Student: The target is Peptidase M15 from Fibrobacter: MKSEKIFPNFTLKEMLSTSTGLPNFPETWEQFVNLHSLAGFLQCVRNIYGKPIIVNSAFRSEAVNEKAGGVKSSYHLKGLAADIRGTDAKGNAELLGILKRNISQIDQLIAYRSVTSKRIRFIHVGLPEAEKKPRMQVMEK

The starting nanobody, numbered sequentially along its chain, is: QVQLVESGGGLVQVGGSLRLSCVVSGSVFNNYPLGWYRQAPGKRREMVADIITESLIKYAGSVKGRFTISRDNAKKTSYLQMNNVKPEDTGVYYCRLRPAFSYWGQGTQVTVSS

Predicted complex (target, then binder):
Amino acid sequence: MKSEKIFPNFTLKEMLSTSTGLPNFPETWEQFVNLHSLAGFLQCVRNIYGKPIIVNSAFRSEAVNEKAGGVKSSYHLKGLAADIRGTDAKGNAELLGILKRNISQIDQLIAYRSVTSKRIRFIHVGLPEAEKKPRMQVMEK
Amino acid sequence: QVQLVESGGGLVQVGGSLRLSCVVSGSVFNNYPLGWYRQAPGKRREMVADIITESLIKYAGSVKGRFTISRDNAKKTSYLQMNNVKPEDTGVYYCRLRPAFSYWGQGTQVTVSS
Repeated sequence: MKSEKIFPNFTLKEMLSTSTGLPNFPETWEQFVNLHSLAGFLQCVRNIYGKPIIVNSAFRSEAVNEKAGGVKSSYHLKGLAADIRGTDAKGNAELLGILKRNISQIDQLIAYRSVTSKRIRFIHVGLPEAEKKPRMQVMEK
Repeated sequence: QVQLVESGGGLVQVGGSLRLSCVVSGSVFNNYPLGWYRQAPGKRREMVADIITESLIKYAGSVKGRFTISRDNAKKTSYLQMNNVKPEDTGVYYCRLRPAFSYWGQGTQVTVSS
């Protein structure tokens, strides 16, 4: 499948991007559908944020997830999670605020902070599986 | 708030055709996955067709070649064209929009008679 813009500011290519060098493609229709829903959610956040959102990692194949140190139950495996950031710490804080105000749409929201500066490095956002209610978890690490 | 309303169901003879519509109201529609599902009495709801874009479509094996799913983003409407219908196509047909939280319509009855 060729990488095309799914939404104005998100492409399939960037949602599948990985630094591991390993193959990283959805294997099931459900994974593919989930990833499109995730991209749509990120587009809504982008519209509010008004600035670029950088996708560090979204979909992960089993091989990619293992190399990245992810757990077997990771929502990245389902196409339901993304690790995102803005261009700086102020932008990351703004993104977190937007995501918290929309927690009713979110299964898990984790802010990852620098050990030394305590500034947000990136944010993990996970969406609920189809037909399940969101857990609305907010965590920091 | 997102609402989905199905229409176009009814009685159709074996081998005939019927076109179902699903109108979506609310703030989102374009490029979100949209699906048609059906449920016969005593059976589980099953996928009939899914569409993301006009070039990204999946059909259940039992309807491939007979049914066509489409969407009109300007009208926020999806269509399911049912051709050469069979008795096993009888059931309540539902549409589903799959943002983070799935939205379902109320359903429209399709009855295939000989």

Tutor: All structures and binding outcomes here are computed predictions, not measurements.

Student: What happens with Pro33Arg and Ile52Asn in the binder?

Tutor: The variant is a poorer predicted binder. In the starting design, our template, Pro33 of CDR1 rests on target Val33 and His36, while Ile52 of CDR2 meets those plus Trp29 and Phe32. The variant has no reliable pose. Polar side chains may suit this largely hydrophobic patch badly, though neither substitution can be blamed alone.

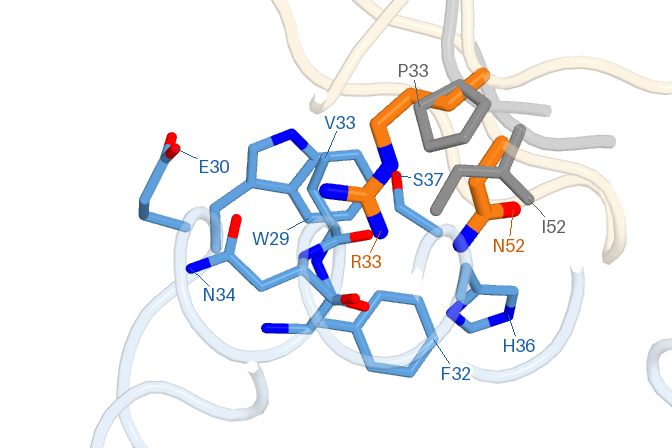
Pro33Arg and Ile52Asn are overlaid on the template's pose near target Trp29, Phe32, Val33 and His36, with old side chains gray, new ones orange and target residues blue. The close-ups each come from a single predicted structure, whose polar contacts are dashed; the text counts only contacts that most of the models share.

Student: What about Asp50Ala with Arg96Gln?

Tutor: Predicted binding is weaker. Asp50 in CDR2 hydrogen-bonds to target Trp29, and Arg96 in CDR3 forms a salt bridge with target Glu131. Alanine cannot make that hydrogen bond and glutamine lacks the charge, so either loss might explain why the variant finds no convincing placement.

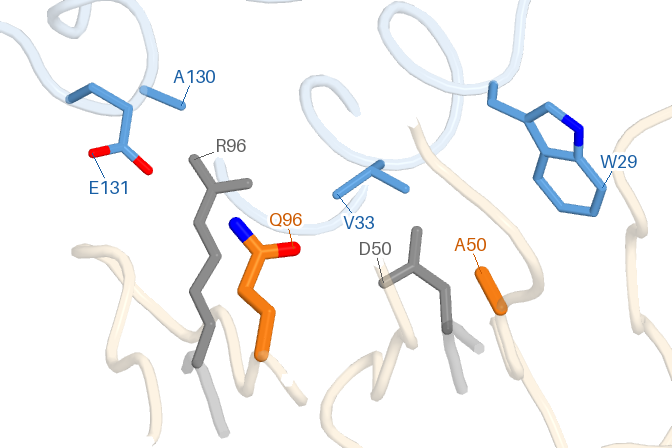
Asp50Ala and Arg96Gln are shown with target Trp29 and Glu131.

Student: And Arg98Phe, in CDR3?

Tutor: It is predicted to be neutral. Phenylalanine keeps the contact with target Val33 but loses the salt bridge to Glu30 and the backbone hydrogen bond to Ser37. Binder Tyr32 gains target Cys44, while Asn31 and Pro33 lose some contact. The salt bridge seems dispensable, and the template stays.

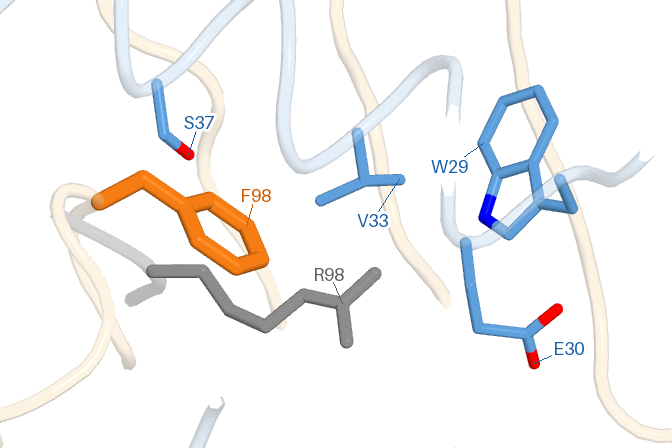
Arg98Phe is shown with target Glu30, Val33 and Ser37.

Student: How does Pro33Ile fare?

Tutor: It is predicted to be deleterious. Proline's fit against target Val33 and His36 gives way to an uncertain pose. Isoleucine is hydrophobic too, so proline's compact shape or backbone restraint may be what matters.

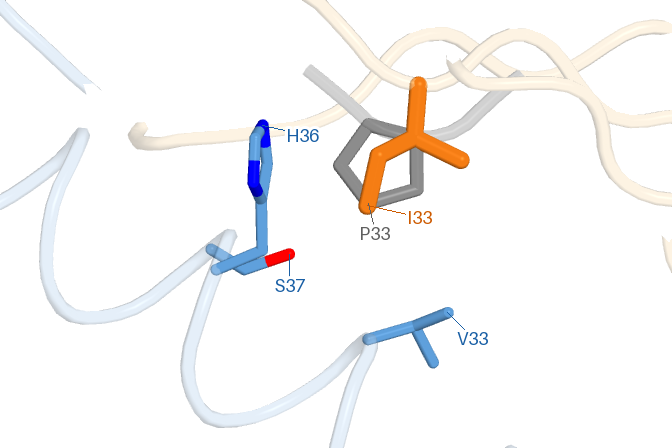
Pro33Ile is shown with target Val33, His36 and Ser37.

Student: What does Ile52Phe do?

Tutor: It gives a poorer predicted binder, with no dependable pose. Isoleucine nestles among target Trp29, Phe32, Val33 and His36, where a broad, flat ring may not fit.

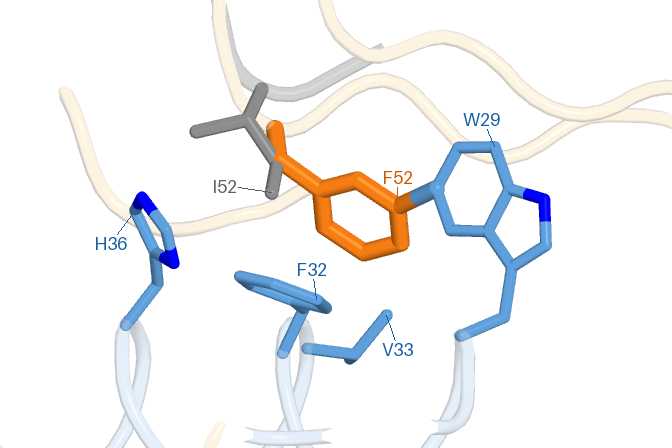
Ile52Phe is shown with target Trp29, Phe32, Val33 and His36.

Student: And Ile52Tyr?

Tutor: Predicted binding is again weaker, and the pose unresolved. Adding a hydroxyl does not rescue the ring, which suggests this aromatic-rich patch prefers isoleucine's branched shape.

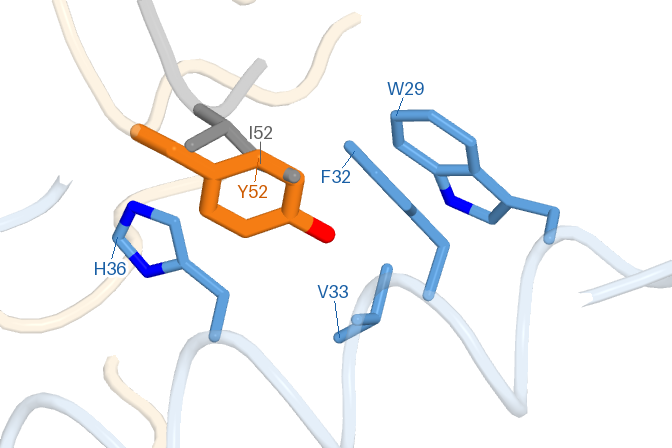
Ile52Tyr is shown with target Trp29, Phe32, Val33 and His36.

Student: What comes of Val28Ile with Phe101Leu?

Tutor: The variant is a far better predicted binder. Position 28 in CDR1 makes no consistent target contact with either residue. In CDR3, Phe101 only grazes target Pro134, whereas leucine settles against it. That closer nonpolar fit may help, but the substitutions come together, so credit is uncertain. Both enter the template.

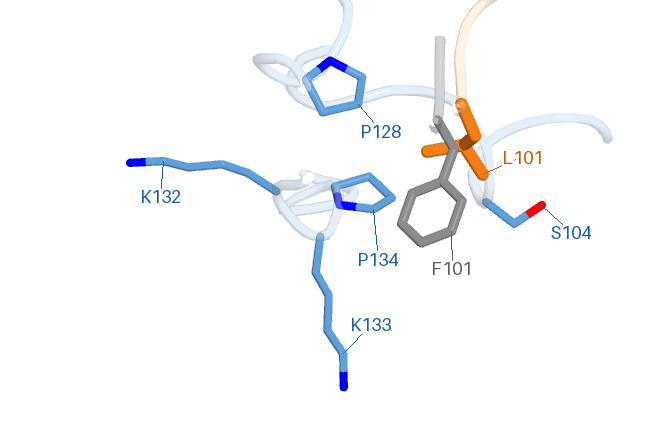
Phe101Leu is shown with target Ser104, Pro128 and Pro134.

Student: What about Tyr32Leu, in CDR1?

Tutor: Predicted binding is about unchanged. Tyrosine lies against target Phe7 and Gly40 and hydrogen-bonds to the Gly40 backbone. Leucine keeps only Phe7, but binder Ile28 now reaches Phe7, Gly40 and Cys44, perhaps compensating. The template retains tyrosine.

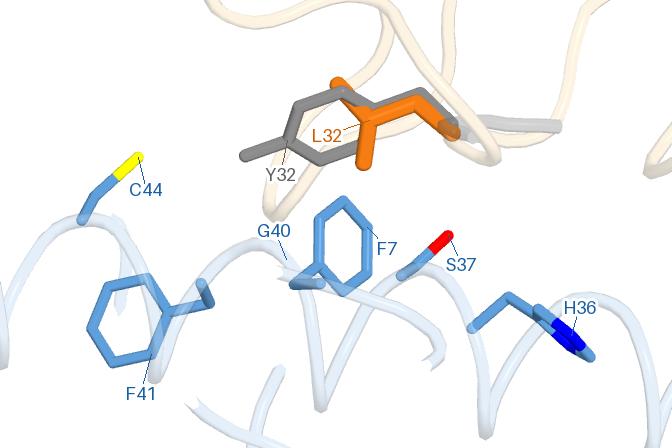
Tyr32Leu is shown with target Phe7, Gly40 and Cys44.

Student: And Ala100Ser?

Tutor: That is predicted to be deleterious. This CDR3 alanine tucks against target Phe41, Gln105 and Leu127, while serine keeps only Leu127. A hydroxyl is probably unwelcome in such nonpolar surroundings.

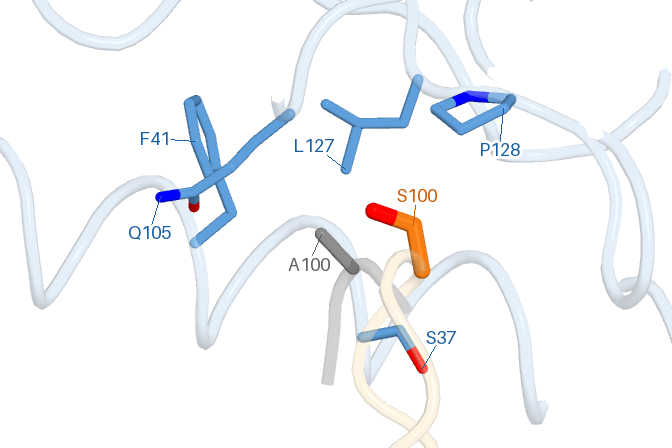
Ala100Ser is shown with target Phe41, Gln105 and Leu127.

Student: How does Leu56Ile do in CDR2?

Tutor: It makes a poorer predicted binder. Leucine touches target Trp29, and isoleucine touches Phe32 as well, so the contacts do not explain the decline.

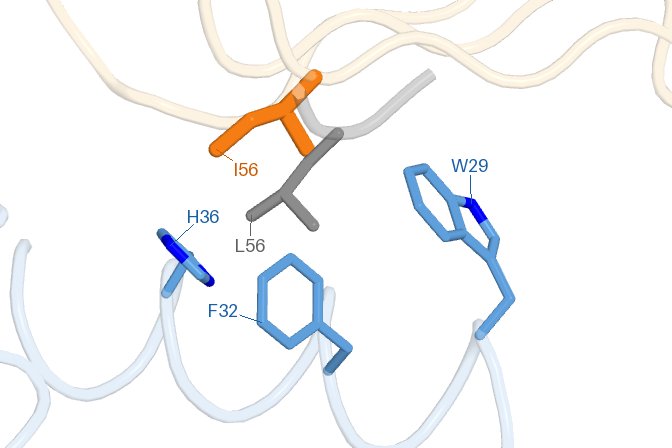
Leu56Ile is shown with target Trp29, Phe32 and His36.

Student: What happens with Tyr32Glu?

Tutor: Predicted binding is much weaker. Glutamate keeps target Phe7 but loses Gly40 and its hydrogen bond, and binder Asn31 slips off Phe7. Leucine gave up the same bond harmlessly, so the likelier problem is a charge on a nonpolar surface, with no compensating contacts.

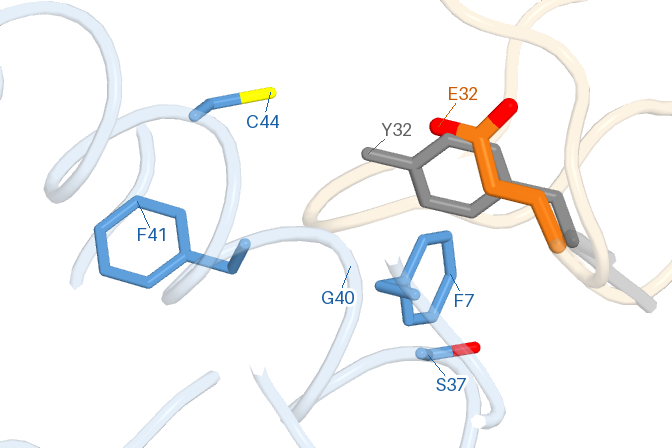
Tyr32Glu is shown with target Phe7, Gly40 and Phe41.

Student: And Pro33Val?

Tutor: It is predicted to be strongly deleterious, leaving no trustworthy pose. Valine is close to proline in size, so bulk alone seems an unlikely cause. Proline's ring may hold CDR1 in shape against target Val33 and His36.

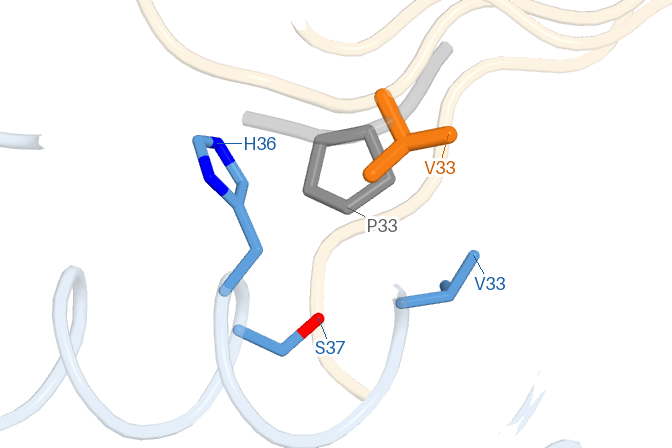
Pro33Val is shown with target Val33, His36 and Ser37.

Student: What does Phe29Gln do in CDR1?

Tutor: It yields a better predicted binder. Phenylalanine has no lasting target contact, whereas glutamine lies against target Gln43 and Cys44 and hydrogen-bonds to Asn47 and the Gly40 backbone. Its amide, both donor and acceptor, plausibly suits this more polar stretch of helix. Gln29 joins the template.

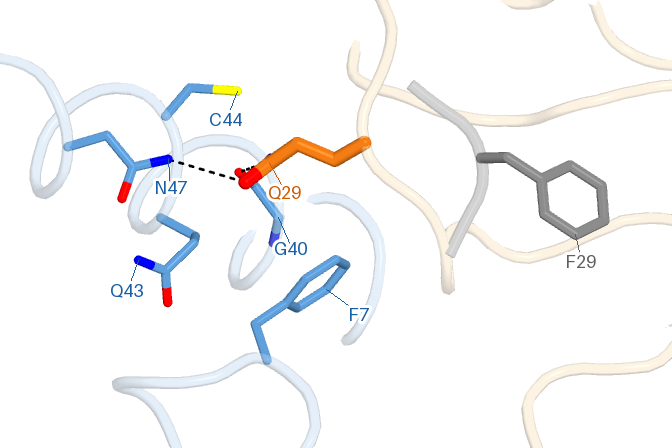
Phe29Gln is shown near target Gly40, Gln43, Cys44 and Asn47, with the old binder overlaid on the new pose.

Student: What about Pro99Ala, in CDR3?

Tutor: Predicted binding is much stronger. Both residues merely brush target Ser37, and the changes appear elsewhere. Binder Arg98 trades its Glu30 salt bridge for contact with target Ala130 and a hydrogen bond to the Pro128 backbone. Binder Tyr32 gains Ser37, while Gln29 lets go of Cys44 and Asn47. Removing proline's constraint may let the loop seat better. Ala99 is carried forward.

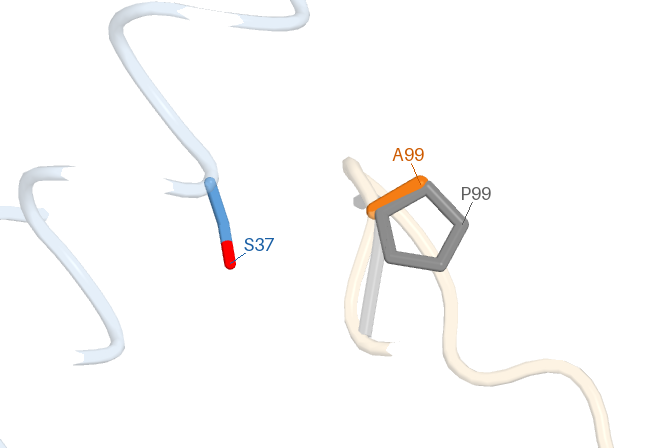
Pro99Ala is shown with target Ser37.

Student: And Pro33Thr with Arg98Tyr?

Tutor: The variant is a far poorer predicted binder. Threonine loses target His36. Tyrosine loses arginine's contact with Ala130 and its hydrogen bonds to Asn34, Ser37 and Pro128, so both keep only Val33. The pose shifts, and despite new contacts elsewhere, binder Gln29 and Tyr32 leave target Phe7. Either substitution could be responsible, since the tolerated Arg98Phe belongs to an earlier template.

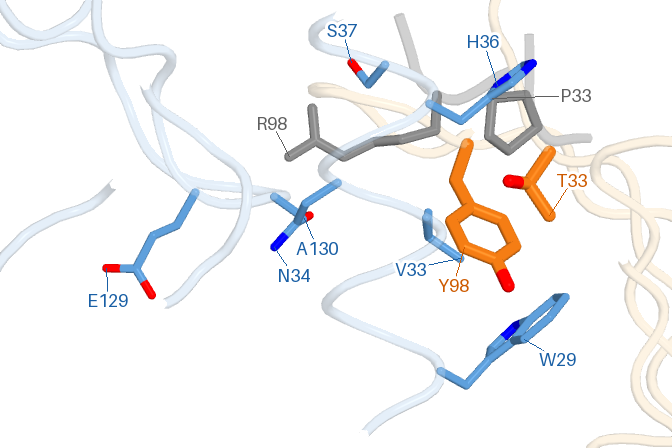
Pro33Thr and Arg98Tyr are shown with target Val33, Asn34, His36, Ser37 and Ala130.

Student: How does Asn31Asp fare in CDR1?

Tutor: It is predicted to be neutral. Asparagine hydrogen-bonds to the backbone of target Ile6 and rests on Phe7. Aspartate loses that bond and only skims Phe7, which binder Gln29 and Tyr32 also leave. Binder Asn30 picks up Phe7 and a hydrogen bond to the Gly40 backbone, possibly offsetting the losses. The template keeps Asn31.

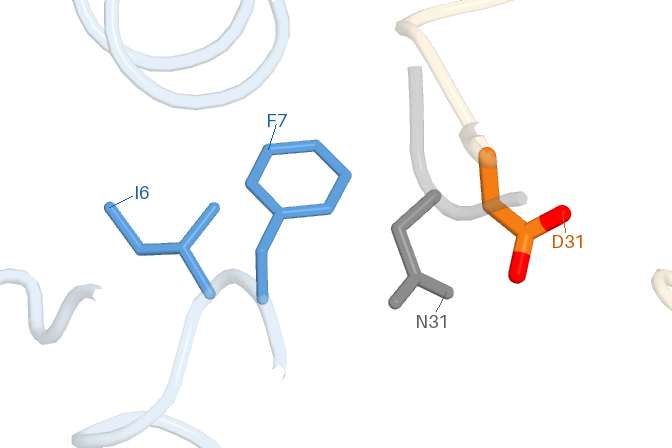
Asn31Asp is shown with target Ile6 and Phe7.

Student: Which design is best overall?

Tutor: The one carrying Val28Ile, Phe29Gln, Pro99Ala and Phe101Leu, a far better predicted binder than the start, with a confidently modelled interface: QVQLVESGGGLVQVGGSLRLSCVVSGSIQNNYPLGWYRQAPGKRREMVADIITESLIKYAGSVKGRFTISRDNAKKTSYLQMNNVKPEDTGVYYCRLRAALSYWGQGTQVTVSS

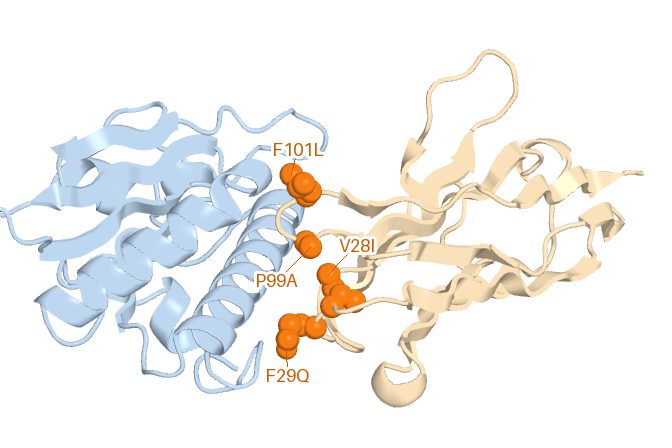
The final complex shows the target in pale blue and the binder in pale orange, with side chains that differ from the start as orange spheres.

Student: So what does this target want from a binder?

Tutor: The predictions favor a close nonpolar fit on the helix bearing target Trp29, Phe32, Val33 and His36, supplied by binder Pro33, Ile52 and Leu56. In CDR1, they favor an uncharged, hydrophobic residue at 32 against target Phe7, and glutamine over phenylalanine at 29. In CDR3, they favor alanine at 99, alanine at 100 against target Phe41 and Leu127, and Leu101 against Pro134, though that leucine appears only together with Ile28.

Polar contacts accompany this packing: binder Asp50 with target Trp29, Arg96 with Glu131, and Arg98 with Asn34, Ser37 and Pro128, although their individual worth is uncertain. The predictions disfavor replacing Pro33, aromatic rings at 52, glutamate at 32, serine at 100, isoleucine at 56, and losing Asp50 and Arg96 together.